Side-chain changes in a minibinder against a cysteine ABC transporter ATP-binding protein

The target was a cysteine ABC transporter ATP-binding protein.

Target sequence: MKFLKFLSLSLFLFLAACGGYPIETNMSQEVANFNFTTQDNESLSLKDLEGEWWIADFIFTNCTTVCLPMTHNMSQLQSKLKEENLDVKLVSFSVDPEFDSPEVLKQYGESYEADFTNWSFLTGYDFDTIKELSIKSFKNLVVEPKEDDQVMHGTSFFLVSPEGEVIKNYSGVDATEIDSIVADLKELN

Starting binder sequence: SELYRRLVAYLDADEYEEARPVLKEILRQNMGIHSEKQQDAVADDLFEEMKKDEDMYDAILDILRGQ

The two are predicted to dock like this:
């Protein structure tokens, strides 16, 4: 009788730990393991991000099209996170890793006044690696047309939980969504 | 949108020849890709990924359904 009560309580706590989030969510994807290179030639892995809330996007430095506002909007998000004293990491994956070396990414981030203490720009992989990660883990389409240096990719920001689960996306090209992201992060911190 | 729903219907039926012109229309109208050679290169890449890997097929189809 007492042993069954302990087992039932333990099972109930286990189920409660798998409960939902206090915000509306629209995704449930596990981020695949990665270990990539930052703009400072340091490693950053999924394991390094465990225990952290983080926002991901997919970018490249030669973008001249619809993705142009993304890094500006991420910079505005970083400023708002700082204003609100929210401990959230930002991770920008390059989808053009052959061109986007660590030095190129560092200069790119500097041009948007990025604070690299909580914003990392990643490279150090091949295109097929980031295409697979983007599509399978983030449901973010990535295609490279052979005759154009413009990589076709989705323009969303992705909210990733401390457990490595992608739980929500937002428009990365609609600056009005920044307030929604901050509001959600306030509910989660 | 209607174009994405038509695309998904063809891909779900493994009708890639019928899917190709629908995808090329999406690329032209929604993404501003007007070169037929570029449109065909995108379609070739996308369909090859879908044919080679069941997990990629499911992921790509799910992405397109959300459009």
């Amino acid at each position: 009788m007492k042993f069954l009560k302990f087992l039932s309580l333990s099972l109930f706590l286990f189920l409660a730990a798998c409960g939902g989030y206090p915000i509306e969510t629209n995704m449930s994807q596990e981020v695949a393991n990665f270990n990539f290179t930052t703009q400072d030639n340091e490693s950053l892995s999924l394991k390094d991000l465990e225990g952290e809330w983080w926002i991901a996007d997919f970018i490249f430095t030669n973008c001249t099209t619809v993705c142009l506002p993304m890094t500006h909007n991420m910079s505005q998000l970083q400023s708002k996170l700082k204003e609100e004293n929210l401990d959230v990491k930002l991770v920008s994956f390059s989808v053009d890793p052959e061109f986007d070396s660590p030095e190129v990414l560092k200069q790119y981030g500097e041009s948007y006044e990025a604070d690299f203490t909580n914003w990392s720009f990643l490279t150090g992989y091949d295109f097929d690696t980031i295409k697979e990660l983007s599509i399978k883990s983030f449901k973010n389409l990535v295609v490279e047309p052979k005759e154009d240096d413009q990589v076709m990719h989705g323009t969303s920001f992705f909210l990733v939980s401390p457990e490595g689960e992608v739980i929500k996306n937002y428009s990365g090209v609609d600056a009005t969504e920044i307030d929604s992201i901050v509001a959600d992060l306030k509910e989660l911190n | 949108s209607e174009l994405y729903r038509r695309l998904v219907a063809y891909l779900d039926a493994d009708e890639y020849e019928e899917a190709r012109p629908v995808l090329k229309e999406i690329l032209r109208q929604n993404m501003g890709i007007h070169s037929e050679k570029q449109q065909d290169a995108v379609a070739d890449d996308l369909f090859e990924e879908m044919k080679k890997d069941e997990d990629m097929y499911d992921a790509i189809l799910d992405i397109l359904r959300g459009q």

All structures and effects reported here came from computational prediction, not from measurement.

(1) Leucine 27 to methionine with aspartate 62 to threonine was compared with the starting binder, the first template, and the advantage in predicted binding went to the template. There, Leu27 lay against target Met152 and Asp62 formed a salt bridge with target Lys139. Threonine cannot supply that charge, but the design could not be placed reliably on the target, so the cause remained uncertain.

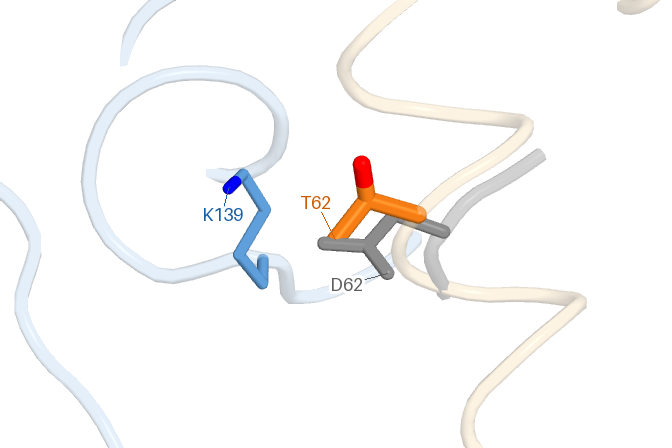
Aspartate 62 to threonine beside target Lys139, with the old side chain in gray, the new one in orange and the target in blue. Each close-up shows one of several predicted models, with close polar atoms joined by dashes; the text goes by what most predictions agree on, which may be fewer bonds.

(2) With leucine 27 to methionine and leucine 46 to phenylalanine in the binder, the computed verdict was that binding worsened. Leu46, in helix 3, had only grazed target Leu141. Again no trustworthy arrangement of the complex emerged. Both designs so far contained Met27, but neither separated its effect from that of the accompanying change.

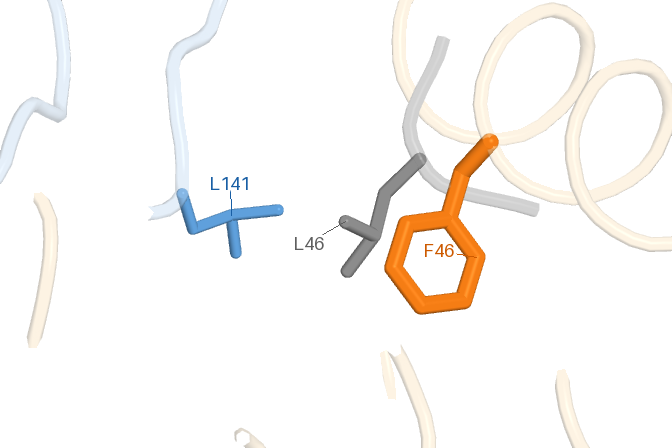
Leucine 46 to phenylalanine, shown with target Leu141.

(3) For the design with glutamine 38 to glutamate and arginine 65 to glutamine, the predicted strength of binding grew greatly. Gln38, in helix 3, had brushed target Glu147 and Asp148, whereas Glu38 rested on target Val151. Binder Met31 also gained contact with target Leu141, while position 65 had no lasting partner before or after. Closer packing may have explained the gain, although neither change was tested alone. This design became the template.

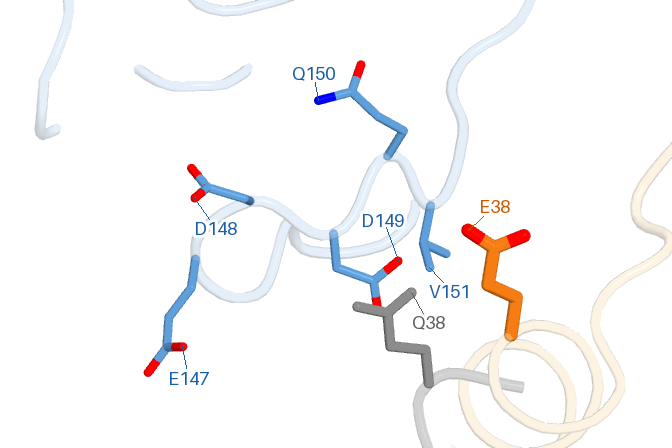
Glutamine 38 to glutamate, shown with the target stretch from Glu147 to Val151.

(4) With glutamate 38 to lysine and methionine 50 to lysine, modelled engagement of the target intensified. Lys38 lay on target Met152 instead of Val151, and position 50 made no steady contact in either form. Binder Ile60 gained packing on target Ile135, and binder Asp53 was no longer close to the like-charged target Glu132, although binder Val42 and Glu49 lost some packing. Lysine plausibly suited the acidic target loop nearby, but the credit could not be apportioned. Both changes were carried forward.

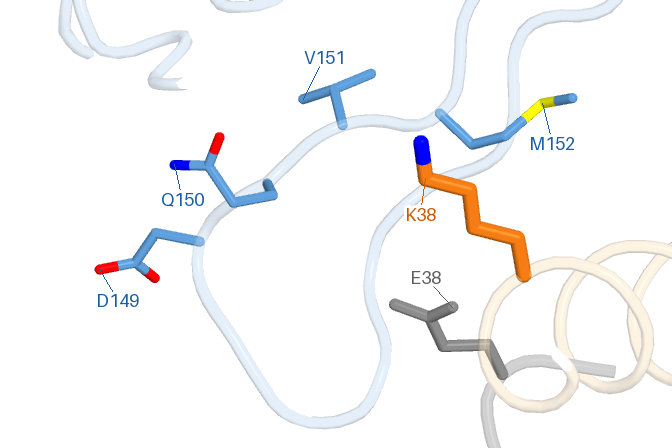
Glutamate 38 to lysine, shown with target Asp149, Gln150, Val151 and Met152.

(5) Once the binder acquired serine 35 to aspartate and lysine 38 to tryptophan, the complex was predicted to be more stable. Lys38 had reached only target Met152, but Trp38 spread across Met152, His153 and Gly154. Loop position 35 had no regular partner either way. Binder Val42 moved from target Met152 to Leu141, while binder Ile33 lost its Met152 contact and Asp62 its salt bridge. The broad indole ring probably covered enough of the target loop to outweigh those losses, though Asp35 may have contributed. This design became the template.

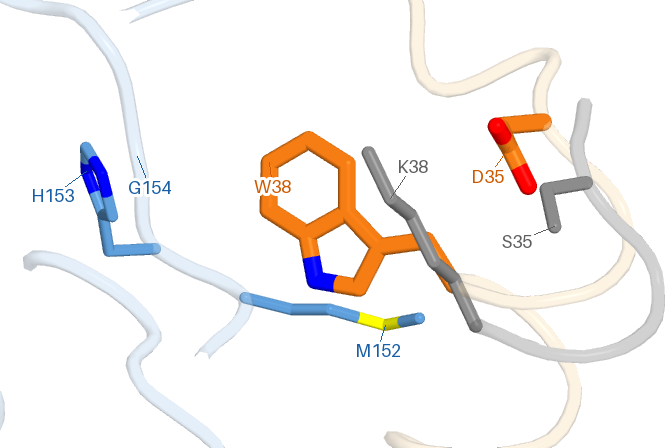
Lysine 38 to tryptophan and serine 35 to aspartate, shown with target Met152, His153 and Gly154.

(6) Predicted affinity after tryptophan 38 to threonine and methionine 56 to tryptophan stood far below that of the template. The small Thr38 kept target Met152 but lost His153 and Gly154. In helix 4, Trp56 met the same target residues as methionine had: Lys131, Glu132 and Ile135. Reduced coverage of the loop was a likely cause, although the added bulk at 56 could also have mattered.

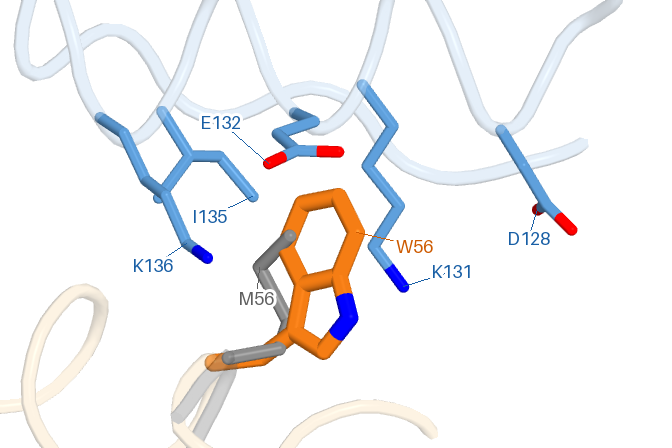
Methionine 56 to tryptophan, shown with target Asp128, Lys131, Glu132, Ile135 and Lys136.

(7) Alanine 41 to proline with valine 42 to threonine, set against the template, left a large predicted advantage with the template. Pro41 still touched target Val143, while Thr42 exchanged packing on target Leu141 for a hydrogen bond to His153. The binder shifted, and its Trp38 lost target Met152 and Gly154. Proline lacks the backbone hydrogen that helices use for bonding, so it may have distorted helix 3, and threonine put a polar group at a hydrophobic contact.

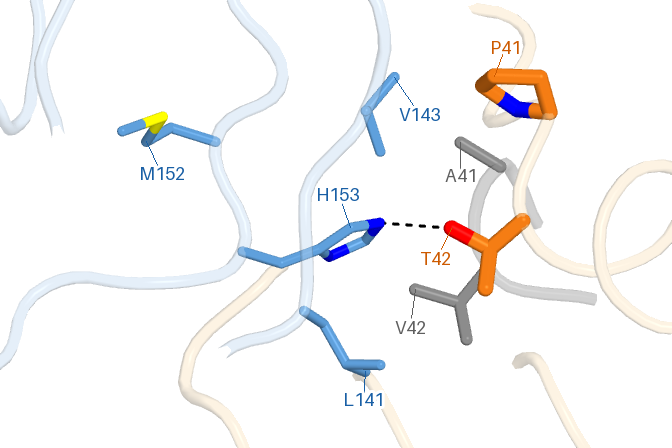
Alanine 41 to proline and valine 42 to threonine, shown with target Leu141, Val143, Met152 and His153.

(8) The verdict on tryptophan 38 to valine with methionine 56 to tyrosine was that predicted binding worsened sharply. Val38 touched target Pro145 and Met152 but not His153 or Gly154. Tyr56 kept target Ile135 and traded Lys131 and Glu132 for Lys136. Binder Glu49 also lost its salt bridge to target Lys131, and binder Asp35 came near the like-charged target Asp148. Both contact regions appeared disturbed, so neither change alone could be blamed.

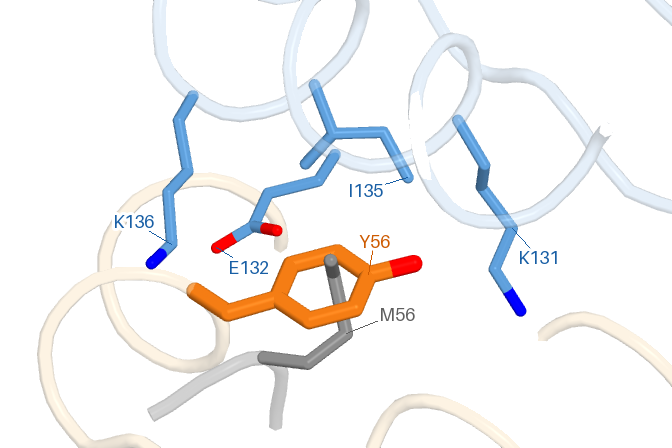
Methionine 56 to tyrosine, shown with target Lys131, Glu132, Ile135 and Lys136.

(9) For the design with tryptophan 38 to arginine and isoleucine 63 to proline, the expected strength of binding shrank greatly. Arg38 lay on target Met152 and hydrogen-bonded to the backbone of His153, but missed Gly154. Ile63 had touched target Ile135, Lys139 and Leu141, of which Pro63 kept only Lys139. The new hydrogen bond apparently could not offset the lost packing, and proline may also have unsettled the end of helix 4.

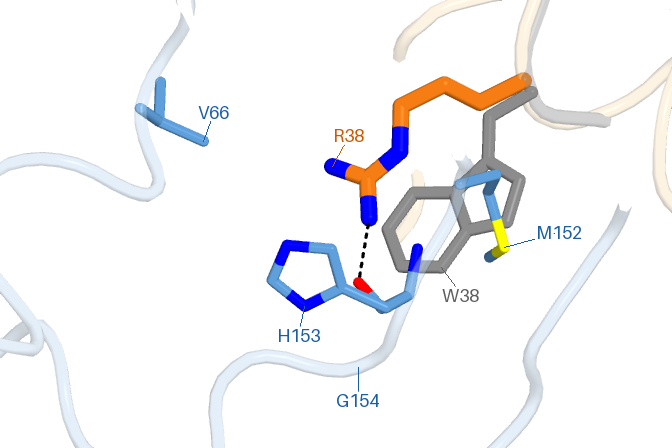
Tryptophan 38 to arginine, shown with target Val66, Met152, His153 and Gly154.

(10) With aspartate 55 to leucine and isoleucine 60 to threonine, modelled engagement of the target waned markedly. Position 55 only skimmed target Lys136 in either form. Ile60 had packed against target Ile135, whereas Thr60 made only glancing contact with Ile135 and Leu141, and binder Trp38 lost target Gly154. A smaller, polar side chain probably suited this hydrophobic patch poorly, though an effect of Leu55 was not excluded.

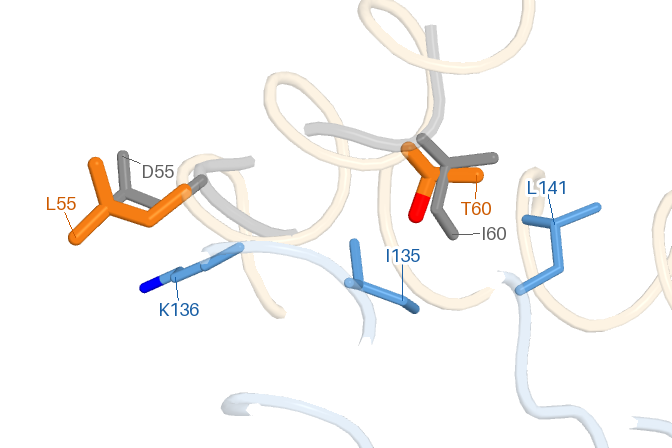
Isoleucine 60 to threonine and aspartate 55 to leucine, shown with target Ile135, Lys136 and Leu141.

(11) When the binder acquired glutamate 49 to alanine and isoleucine 63 to alanine, the complex was predicted to be far less stable. Ala49 gave up the salt bridge to target Lys131, and Ala63 kept target Lys139 and Leu141 but no longer reached Ile135. Binder Asp45 also came away from target Val143. Shortening the two side chains thus removed a charge pair and hydrophobic packing together, and either loss could have been costly.

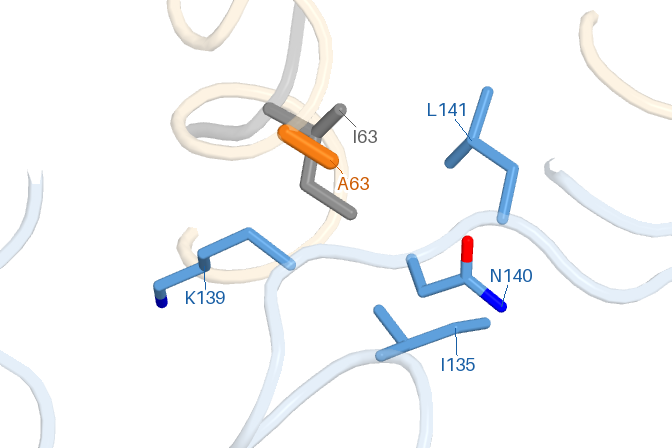
Isoleucine 63 to alanine, shown with target Ile135, Lys139, Asn140 and Leu141.

(12) Computed affinity after isoleucine 60 to phenylalanine and isoleucine 63 to serine fell far below that of the template. Phe60 reached both target Ile135 and Leu141, but Ser63 lost those same residues, and binder Trp38 slipped off target His153 and Gly154. Proline, alanine and serine at 63 had each lost target Ile135, which suggested a need for a sizeable aliphatic side chain, although each came with a second change.

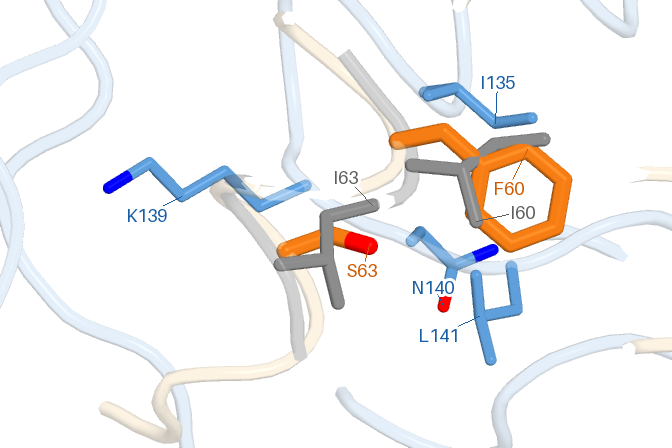
Isoleucine 63 to serine and isoleucine 60 to phenylalanine, shown with target Ile135, Lys139, Asn140 and Leu141.

(13) Between the template and the design with valine 42 to glutamate and glutamate 48 to aspartate, predicted binding strongly favored the template. Glu42 kept target Leu141 and added Val143, but placed a charge against two hydrophobic side chains, probably at a cost in solvation. Asp48, one methylene shorter than glutamate, lost the salt bridge to target Lys146, suggesting that reach mattered there as well as charge.

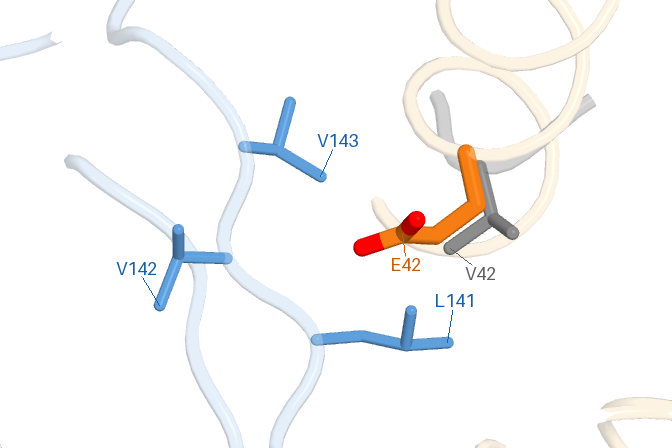
Valine 42 to glutamate, shown with target Leu141, Val142 and Val143.

(14) For tryptophan 38 to phenylalanine with methionine 56 to tryptophan, the computed verdict was much worse binding. Phe38 kept target Met152 and His153, gained Leu141 and lost Gly154. Trp56 added target Lys136 to the contacts methionine had made. With so little lost, the contacts did not readily explain the size of the drop. The smaller ring at 38, a poor aromatic fit at 56, or both could have been responsible.

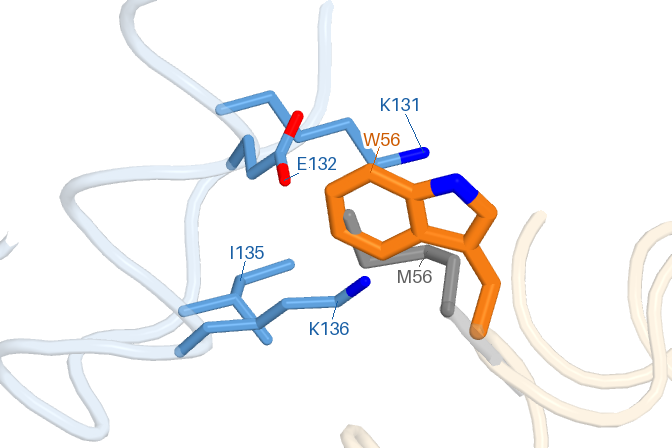
Methionine 56 to tryptophan, shown with target Lys131, Glu132, Ile135 and Lys136.

(15) For the design with leucine 27 to tyrosine and glutamate 49 to leucine, the predicted strength of binding shrank. In helix 2, Tyr27 settled against target Leu141, which leucine had only grazed, while binder Val42 moved from Leu141 to target Val143 and binder Trp38 lost target Gly154. Leu49, like alanine before it, could not pair with target Lys131. That loss may have outweighed the new packing, though the two changes were not separated.

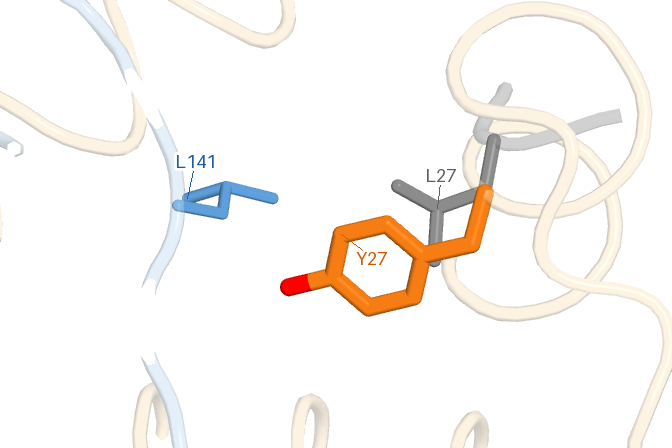
Leucine 27 to tyrosine, shown with target Leu141.

The best design overall was the fifth, which no later design displaced. It had a confidently modelled interface and was predicted to bind far better than the starting binder. It carried serine 35 to aspartate, glutamine 38 to tryptophan, methionine 50 to lysine and arginine 65 to glutamine, and of these four positions only 38 touched the target steadily.

Final binder sequence: SELYRRLVAYLDADEYEEARPVLKEILRQNMGIHDEKWQDAVADDLFEEKKKDEDMYDAILDILQGQ

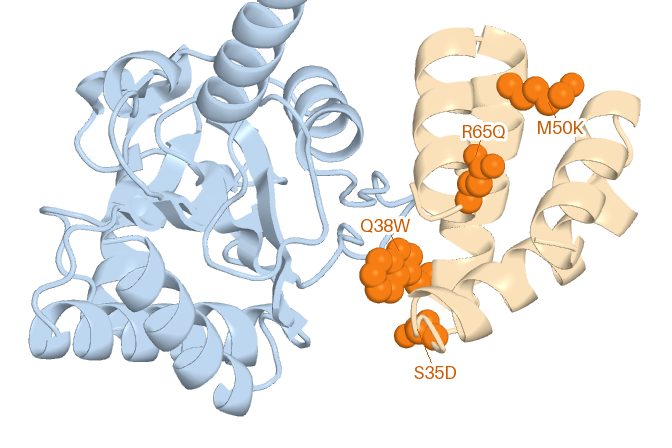
The final complex, with the target in pale blue, the binder in pale orange and the side chains that differ from the start as orange spheres.

Taken together, the predictions favored a broad aromatic side chain at binder position 38, with tryptophan spanning target Met152, His153 and Gly154. They also favored a nonpolar surface of binder Met31, Ala41, Val42, Met56, Ile60 and Ile63 over target Ile135, Leu141 and Val143, with binder Ala59 against target Lys136. Acidic binder residues completed the interface, Asp45 and Glu49 pairing with target Lys131 and Glu48 with target Lys146. The bridge from binder Asp62 to target Lys139 seemed dispensable, since it returned in several much poorer designs.

Because every design combined two changes, preferences at single positions remained inferences. Within that limit, the predictions disfavored smaller replacements for Trp38, aromatic residues at 56, polar or charged residues at 42, small or polar residues at 60 and 63, proline in the contacting helices, and shortening or neutralizing the glutamates that reached the target's lysines.